The target was a bacterial methyltransferase, or possibly one domain of it, with this sequence: MSSRARIYDAVRGIPRGRVSTYGRVAASVGMPGHARQVGYALAALDGDSDVPWHRVVNARGEVSARSGDRTAEGLQRALLESEGVRFDARGRIDLERYLAS

The starting design was a minibinder of 75 residues: MSRRERLRRLTLKQLKMHLNAARQILANTGGREPRLVRLVREVFEDLEEAAAPFPDDPAVNEVRREIREELRKQQ

A model of the two together, with the target as the first chain:
């Protein structure tokens, strides 16, 4: 199984209403320190993919805007909020509360 | 691949992502989150501008039609 396929399977395991981080996903598939590779894998998904990419956030609990894809950023927050995930006034998710086990 | 074809593929990807988001939001909220529905509609308006160069593309138009149908259900 390719590293990209392992990343997608790991992300599929994140429950609705919970999140993980790029770094935790990377570590969970034997790629500690390779958070960026997780980002590349998720960016490669087709638009109709069933992989819940929206449940992966950065280490600060943010749906980061530095990708330049503001459509995906806005949709990610809306999807998480629709699943019951709360954002604080700074746009951050409380990872102690929402991080998947 | 041409610049125009790359733009078309990106536009179609964004529309499909938006359709999936609209469907999930309806399923998760039962239509009880008007702010989220409004945000999805506003993103769709931006995607309509991005889709303008492809007025006769059947795949683009089918996804646009499906999004409009989903948004109608959430009103």

The site on the target included a stretch from A43 to D48, where a helix gives way to a loop, the aromatic W53, and a helix running from R70 to E83. That helix offered the nonpolar L75, A78 and L79, followed by the polar E81 and S82, with the target's R16 in a nearby loop.

The starting binder met this surface mainly through its second helix. Its K13 hydrogen-bonded to the target backbone, M17 lay against target G47 and W53, and H18, A21, Q24 and I25 covered the nonpolar patch. In the following loop, N28 hydrogen-bonded to target S82, and in the third helix R35 formed a salt bridge with target E81.

All structures and effects on binding described here were computed, not measured. Each mutant was made from the best design so far and compared with it, and only improvements were carried forward. Substitution positions always refer to the binder.

The first mutant combined K to R at position 13 with Q to M at position 24, and its complex was predicted to be less stable than the starting one. The arginine gave up the lysine's hydrogen bonds to the backbone of target A43 and L45 and only grazed that region. The methionine still lay against target L79 and also reached H54. The lost bonds were a plausible cause, but the two substitutions were not separated on this design.

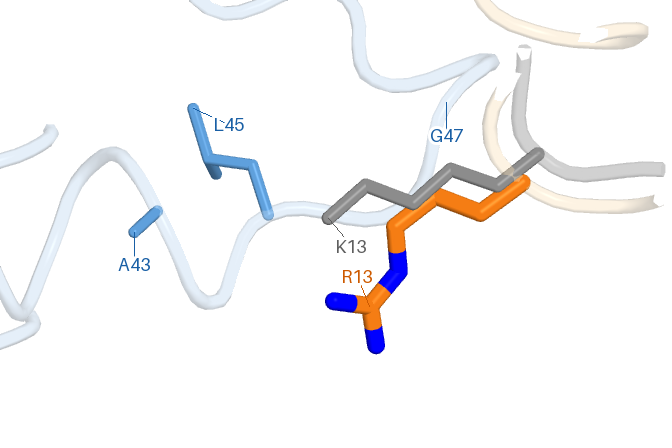
K to R at position 13 near target A43, L45 and G47, with the old side chain in gray, the new one in orange and target residues in blue. Only one of the repeated predictions is pictured each time, with dashes for its possible hydrogen bonds; the text follows the consensus of the predictions, so the two can differ.

Against the starting design, N to H at position 20 with R to W at position 35 was predicted to give a poorer binder. On the second helix, the histidine came closer to the target than the asparagine had, resting on target D48 and hydrogen-bonding to the backbone of S49. The uncharged tryptophan could not replace the salt bridge to target E81, and the binder's L36 lost contact with target S82.

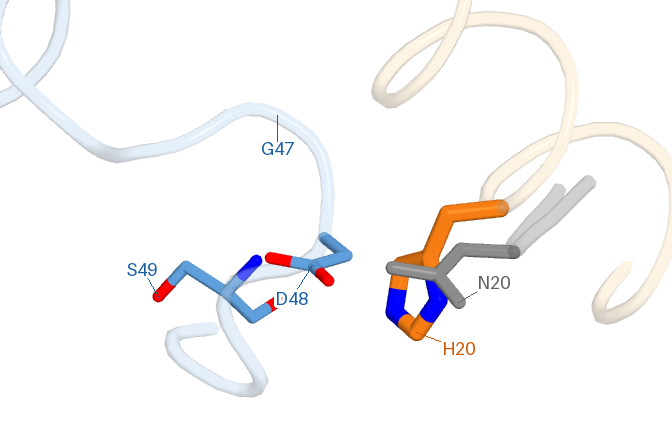
N to H at position 20, beside target G47, D48 and S49.

In the mutant with M to S at position 17 and N to Y at position 28, the modelled interaction was greatly weakened. The short serine still touched target G47, but the backbone hydrogen bond to it and the contact with target W53 were gone. The tyrosine spread over target R16, S82 and E83 without the asparagine's hydrogen bond. Either substitution, or both, could have been responsible.

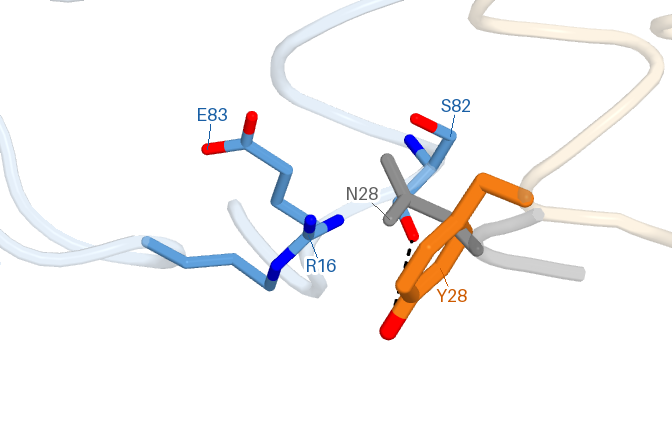
N to Y at position 28, with target R16, S82 and E83.

For the binder carrying only N to H at position 20, the predicted association was on par with the starting design. The histidine again engaged target D48 and S49, while M17 lost its backbone hydrogen bond to target G47, perhaps an even trade. This pointed to the tryptophan at position 35 as the likely liability in the earlier pair.

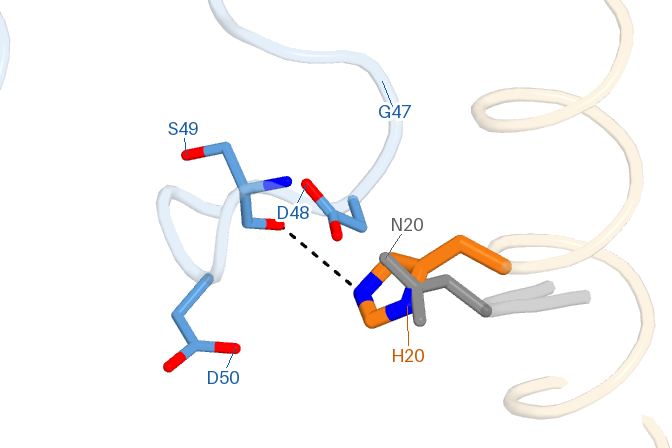
N to H at position 20, alongside target G47, D48, S49 and D50.

In models of the complex, the mutant with G to L at position 30 bound more favorably, and it became the best design so far. Neither residue at this loop position held a steady contact with the target. Elsewhere, L7 in the first helix met target T71 and H18 met target A72, while A21 eased away from target L75 and L79, and T29 from target S82. Replacing a flexible glycine may have restricted the loop, but the contacts did not clearly explain the gain.

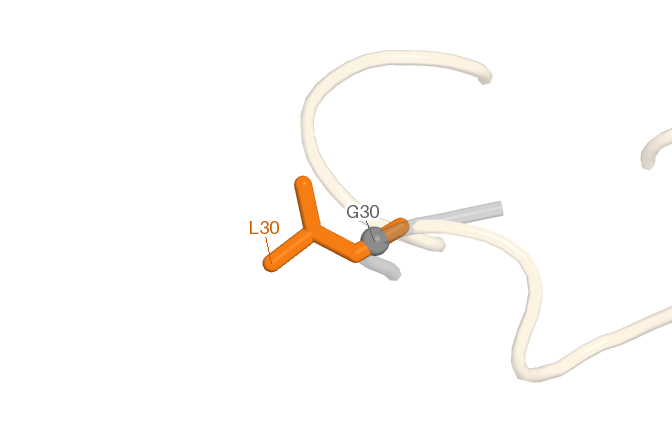
G to L at position 30, with no target residue near enough to be drawn.

When this L30 design acquired H to L at position 18, the complex was predicted to be about as stable as before. Leucine rested on target A72 and L75 just as histidine had, suggesting that the polar ring was not essential here. The histidine stayed.

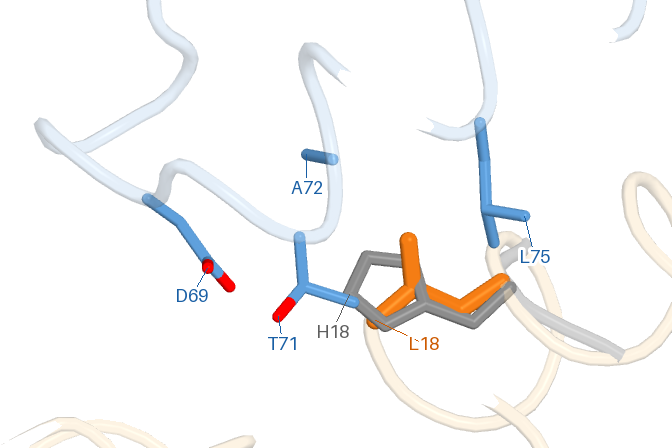
H to L at position 18, among target D69, T71, A72 and L75.

Against the best design so far, V to L at position 40 was predicted to yield a poorer binder. The valine, in the third helix, had no lasting contact with the target. Leucine only brushed target L75, and the neighboring L39 came off target A78. The larger side chain may have disturbed how the helix sat.

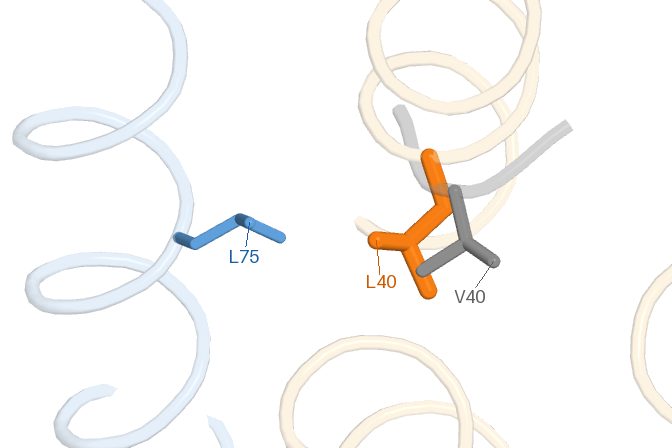
V to L at position 40, near target L75.

With N to A at position 28 and T to V at position 29, the computed interaction was weakened. In the L30 design, N28 hydrogen-bonded to target R16 as well as S82, which alanine's methyl group could not do. The valine settled against target S82 and contacts shifted along the target helix, but this apparently did not make up for the missing bonds.

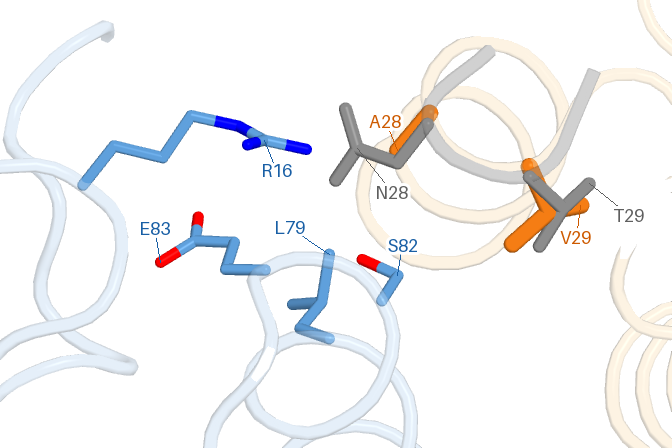
N to A at position 28 and T to V at position 29, with target R16, L79, S82 and E83.

For the binder carrying K to R at position 13, the predicted association matched that of the best design so far. The hydrogen bonds to the backbone of target A43 and L45 disappeared again, but the arginine lay against target D46, and M17 regained contact with target G47. Losing those bonds was therefore tolerable in this setting, a reason for caution in blaming them for the first mutant's result.

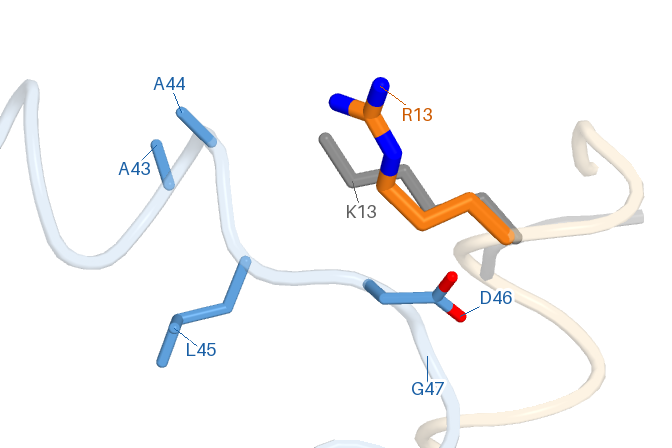
K to R at position 13, along the target stretch from A43 to G47.

In the modelled complex, the mutant with H to W at position 18 and N to T at position 28 bound far less favorably. Tryptophan touched target A72 and L75, as histidine had. Threonine stayed against target S82 but no longer hydrogen-bonded to it or to target R16. Its shorter reach offered a likely explanation, although a cost from the bulky tryptophan could not be excluded.

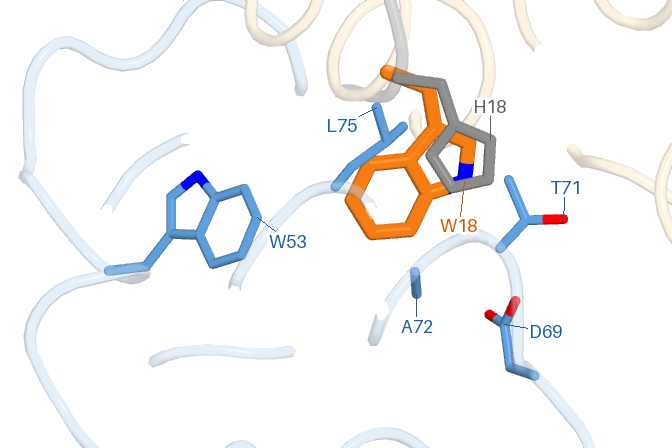
H to W at position 18, with target W53, D69, T71, A72 and L75.

Once the binder acquired N to D at position 28, the complex was expected to be less stable. Aspartate, nearly the same shape as asparagine, kept the hydrogen bond to target S82 and formed a salt bridge with target R16. It also placed a negative charge close to target E83, and that repulsion may have outweighed the new pairing. A salt bridge has to be judged together with the charges around it.

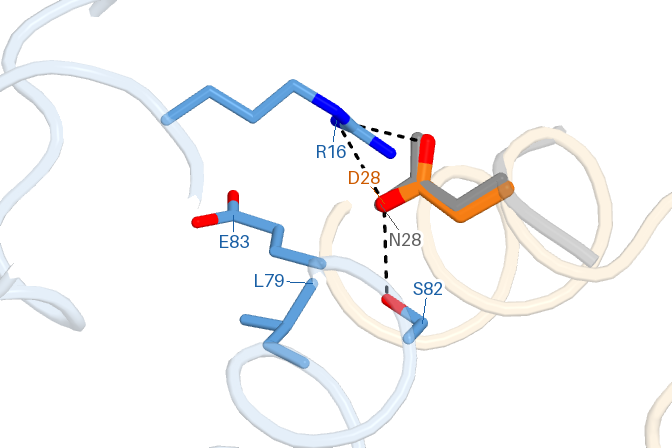
N to D at position 28, near target R16, L79, S82 and E83.

Compared with the best design so far, R to F at position 35 was predicted to make a poorer binder. The salt bridge to target E81 vanished, the phenylalanine found no steady partner, and L39 lost contact with target A78. As with tryptophan earlier, an aromatic ring seemed a poor replacement for a positive charge facing a glutamate.

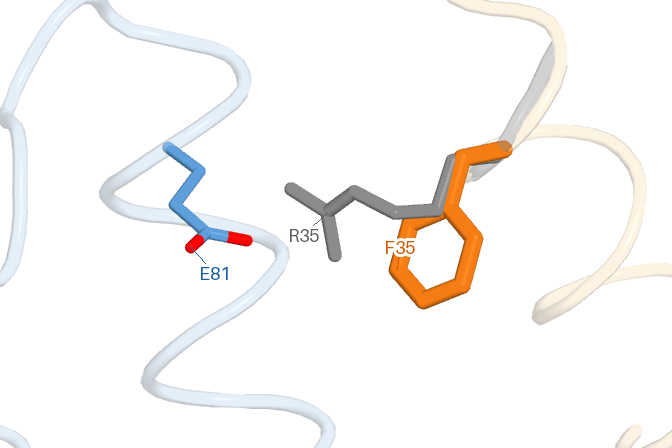
R to F at position 35, shown with target E81.

In the mutant with N to A at position 28 alone, the predicted interaction was sharply weakened. Alanine still touched target S82, but the hydrogen bonds to it and to target R16 were lost, as were contacts from the binder's L39 and V43 to the target helix. This gave direct support for the value of the asparagine. The milder loss when valine also occupied position 29 suggested that the valine had partly compensated.

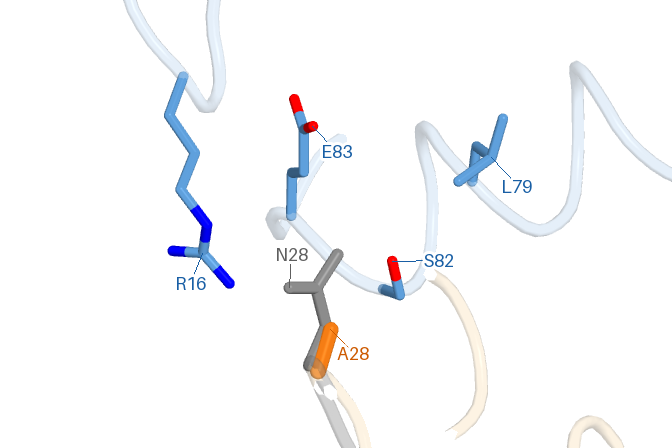
N to A at position 28, beside target R16, L79, S82 and E83.

For the binder carrying H to R at position 18 and N to T at position 20, the computed association was level with the best design so far. The arginine left target A72, formed a salt bridge with D69 and lay along T71 and L75. The threonine kept contact with target D48 but lacked the hydrogen bond that N20 made to the backbone of target G47 in this design, and L7 came off target T71. Gains and losses may have cancelled.

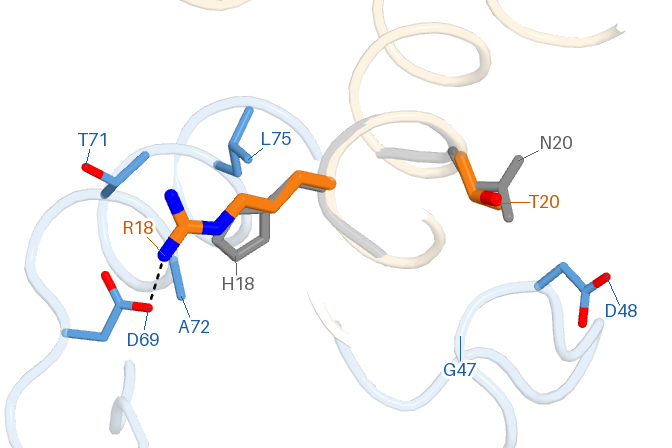
H to R at position 18 and N to T at position 20, with target G47, D48, D69, T71, A72 and L75.

In models, the mutant combining K to R at position 13 with R to F at position 35 bound less favorably. This time R13 preserved the hydrogen bonds to the backbone of target A43 and L45 and also touched D46, while F35 again lost the salt bridge to target E81. Given how each substitution had fared alone, the phenylalanine was the probable cause.

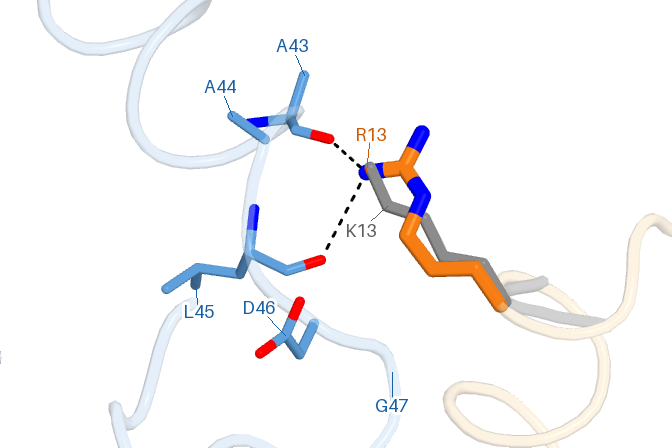
K to R at position 13, next to target A43, A44, L45, D46 and G47.

When the binder took on K to R at position 16 and E to Y at position 33, the complex was predicted to be less stable. The arginine, on the second helix, rested on target G47 as the lysine had. In the loop, a glutamate that had only skimmed target E81 gave way to a tyrosine lying against target S82. Contacts were added elsewhere, though L39 left target A78, so the contacts offered no clear explanation.

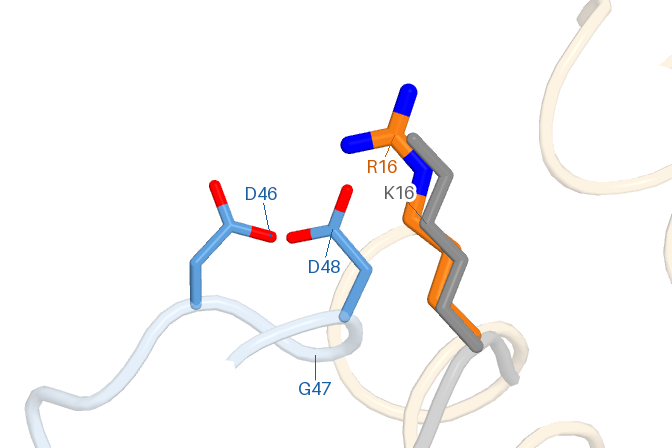
K to R at position 16, near target D46, G47 and D48.

Against the best design so far, K to A at position 16 with I to T at position 25 was predicted to leave a much poorer binder. Alanine maintained the contact with target G47. The smaller, more polar threonine kept target A78 but lost L79, and the binder's R6 came close to the like-charged target R70. Poorer coverage of the nonpolar patch was a reasonable explanation, though neither substitution was tested alone.

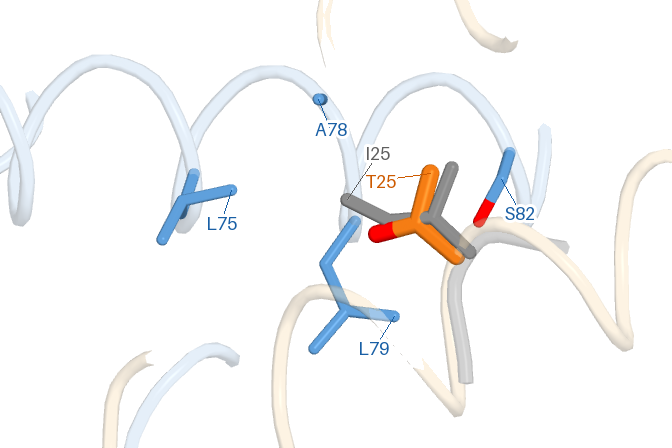
I to T at position 25, with target L75, A78, L79 and S82.

In the mutant with A to V at position 21 and L to Y at position 36, the predicted interaction was strengthened, and both substitutions joined L30 in the best design so far. Where alanine had hardly reached target L75 and L79, valine fitted against both and against W53. On the third helix, tyrosine kept the leucine's contacts with target A78 and E81, gave up S82, and added a hydrogen bond to E81. The binder's R3 and R6 also engaged target T71. Fuller nonpolar packing and the added hydrogen bonds may each have helped, but their shares could not be separated.

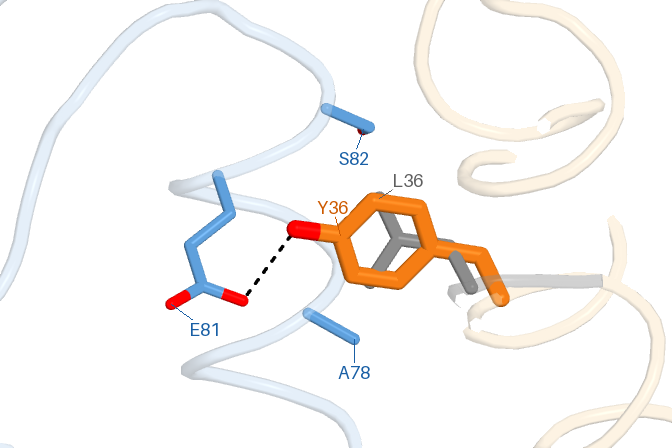
L to Y at position 36, beside target A78, E81 and S82.

For the binder carrying M to P at position 17, the predicted association was strongly disfavored relative to the best design so far. Methionine had rested on target W53, whereas the proline mutant could not be placed reliably on the target, leaving no contacts to interpret. Proline lacks the backbone NH that a helix uses for hydrogen bonding, so it may have distorted the second helix as well as removing a long nonpolar side chain.

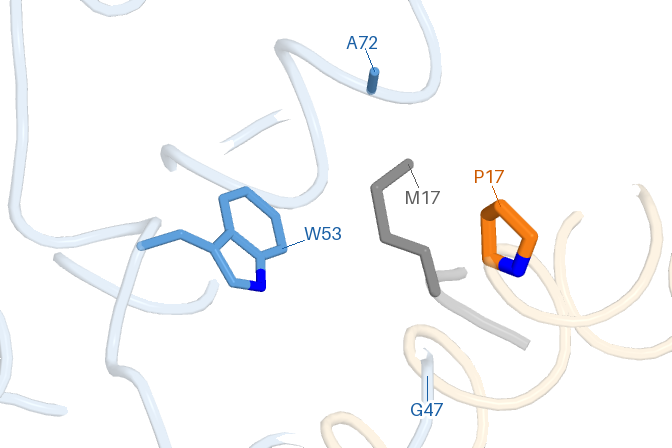
M to P at position 17, with target G47, W53 and A72.

The best design overall carried A to V at position 21, G to L at position 30 and L to Y at position 36. It was predicted to bind far better than the starting design, and its interface was modelled with confidence. Its sequence was: MSRRERLRRLTLKQLKMHLNVARQILANTLGREPRYVRLVREVFEDLEEAAAPFPDDPAVNEVRREIREELRKQQ

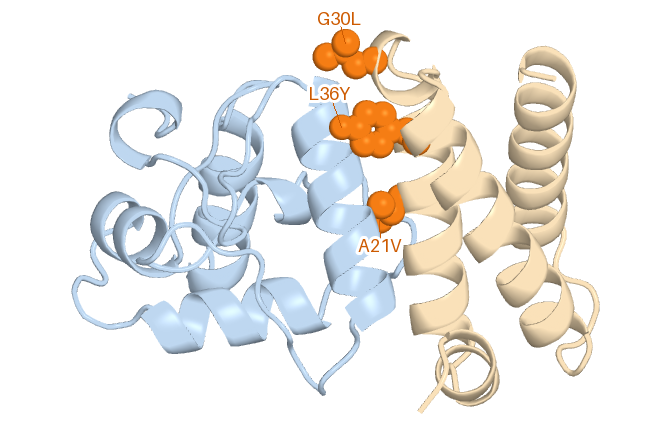
The whole final complex, with the target in pale blue, the binder in pale orange and the side chains that differ from the start as orange spheres.

Taken together, the predictions favored a binder helix that covered target W53, L75, A78 and L79 with nonpolar side chains, here M17, V21 and I25. At the polar edge of that patch they favored asparagine at position 28, whose neutral amide bonded to target R16 and S82 without bringing a charge near E83. They also favored Y36 facing target E81, tested only together with V21, and leucine over glycine at position 30, which touched target S82 in the final model. Arginine was preferred over aromatic residues at position 35, although its salt bridge was not among the final contacts.

There was some room for variation, with no predicted gain, in arginine at position 13, leucine at 18, histidine at 20, or arginine at 18 paired with threonine at 20. The predictions argued against every replacement tried for N28, against aromatic rings at position 35 and against leucine at position 40. They also strongly disfavored proline at position 17, and the paired substitutions that put a small polar residue at position 17 or 25, where the target presented a nonpolar surface.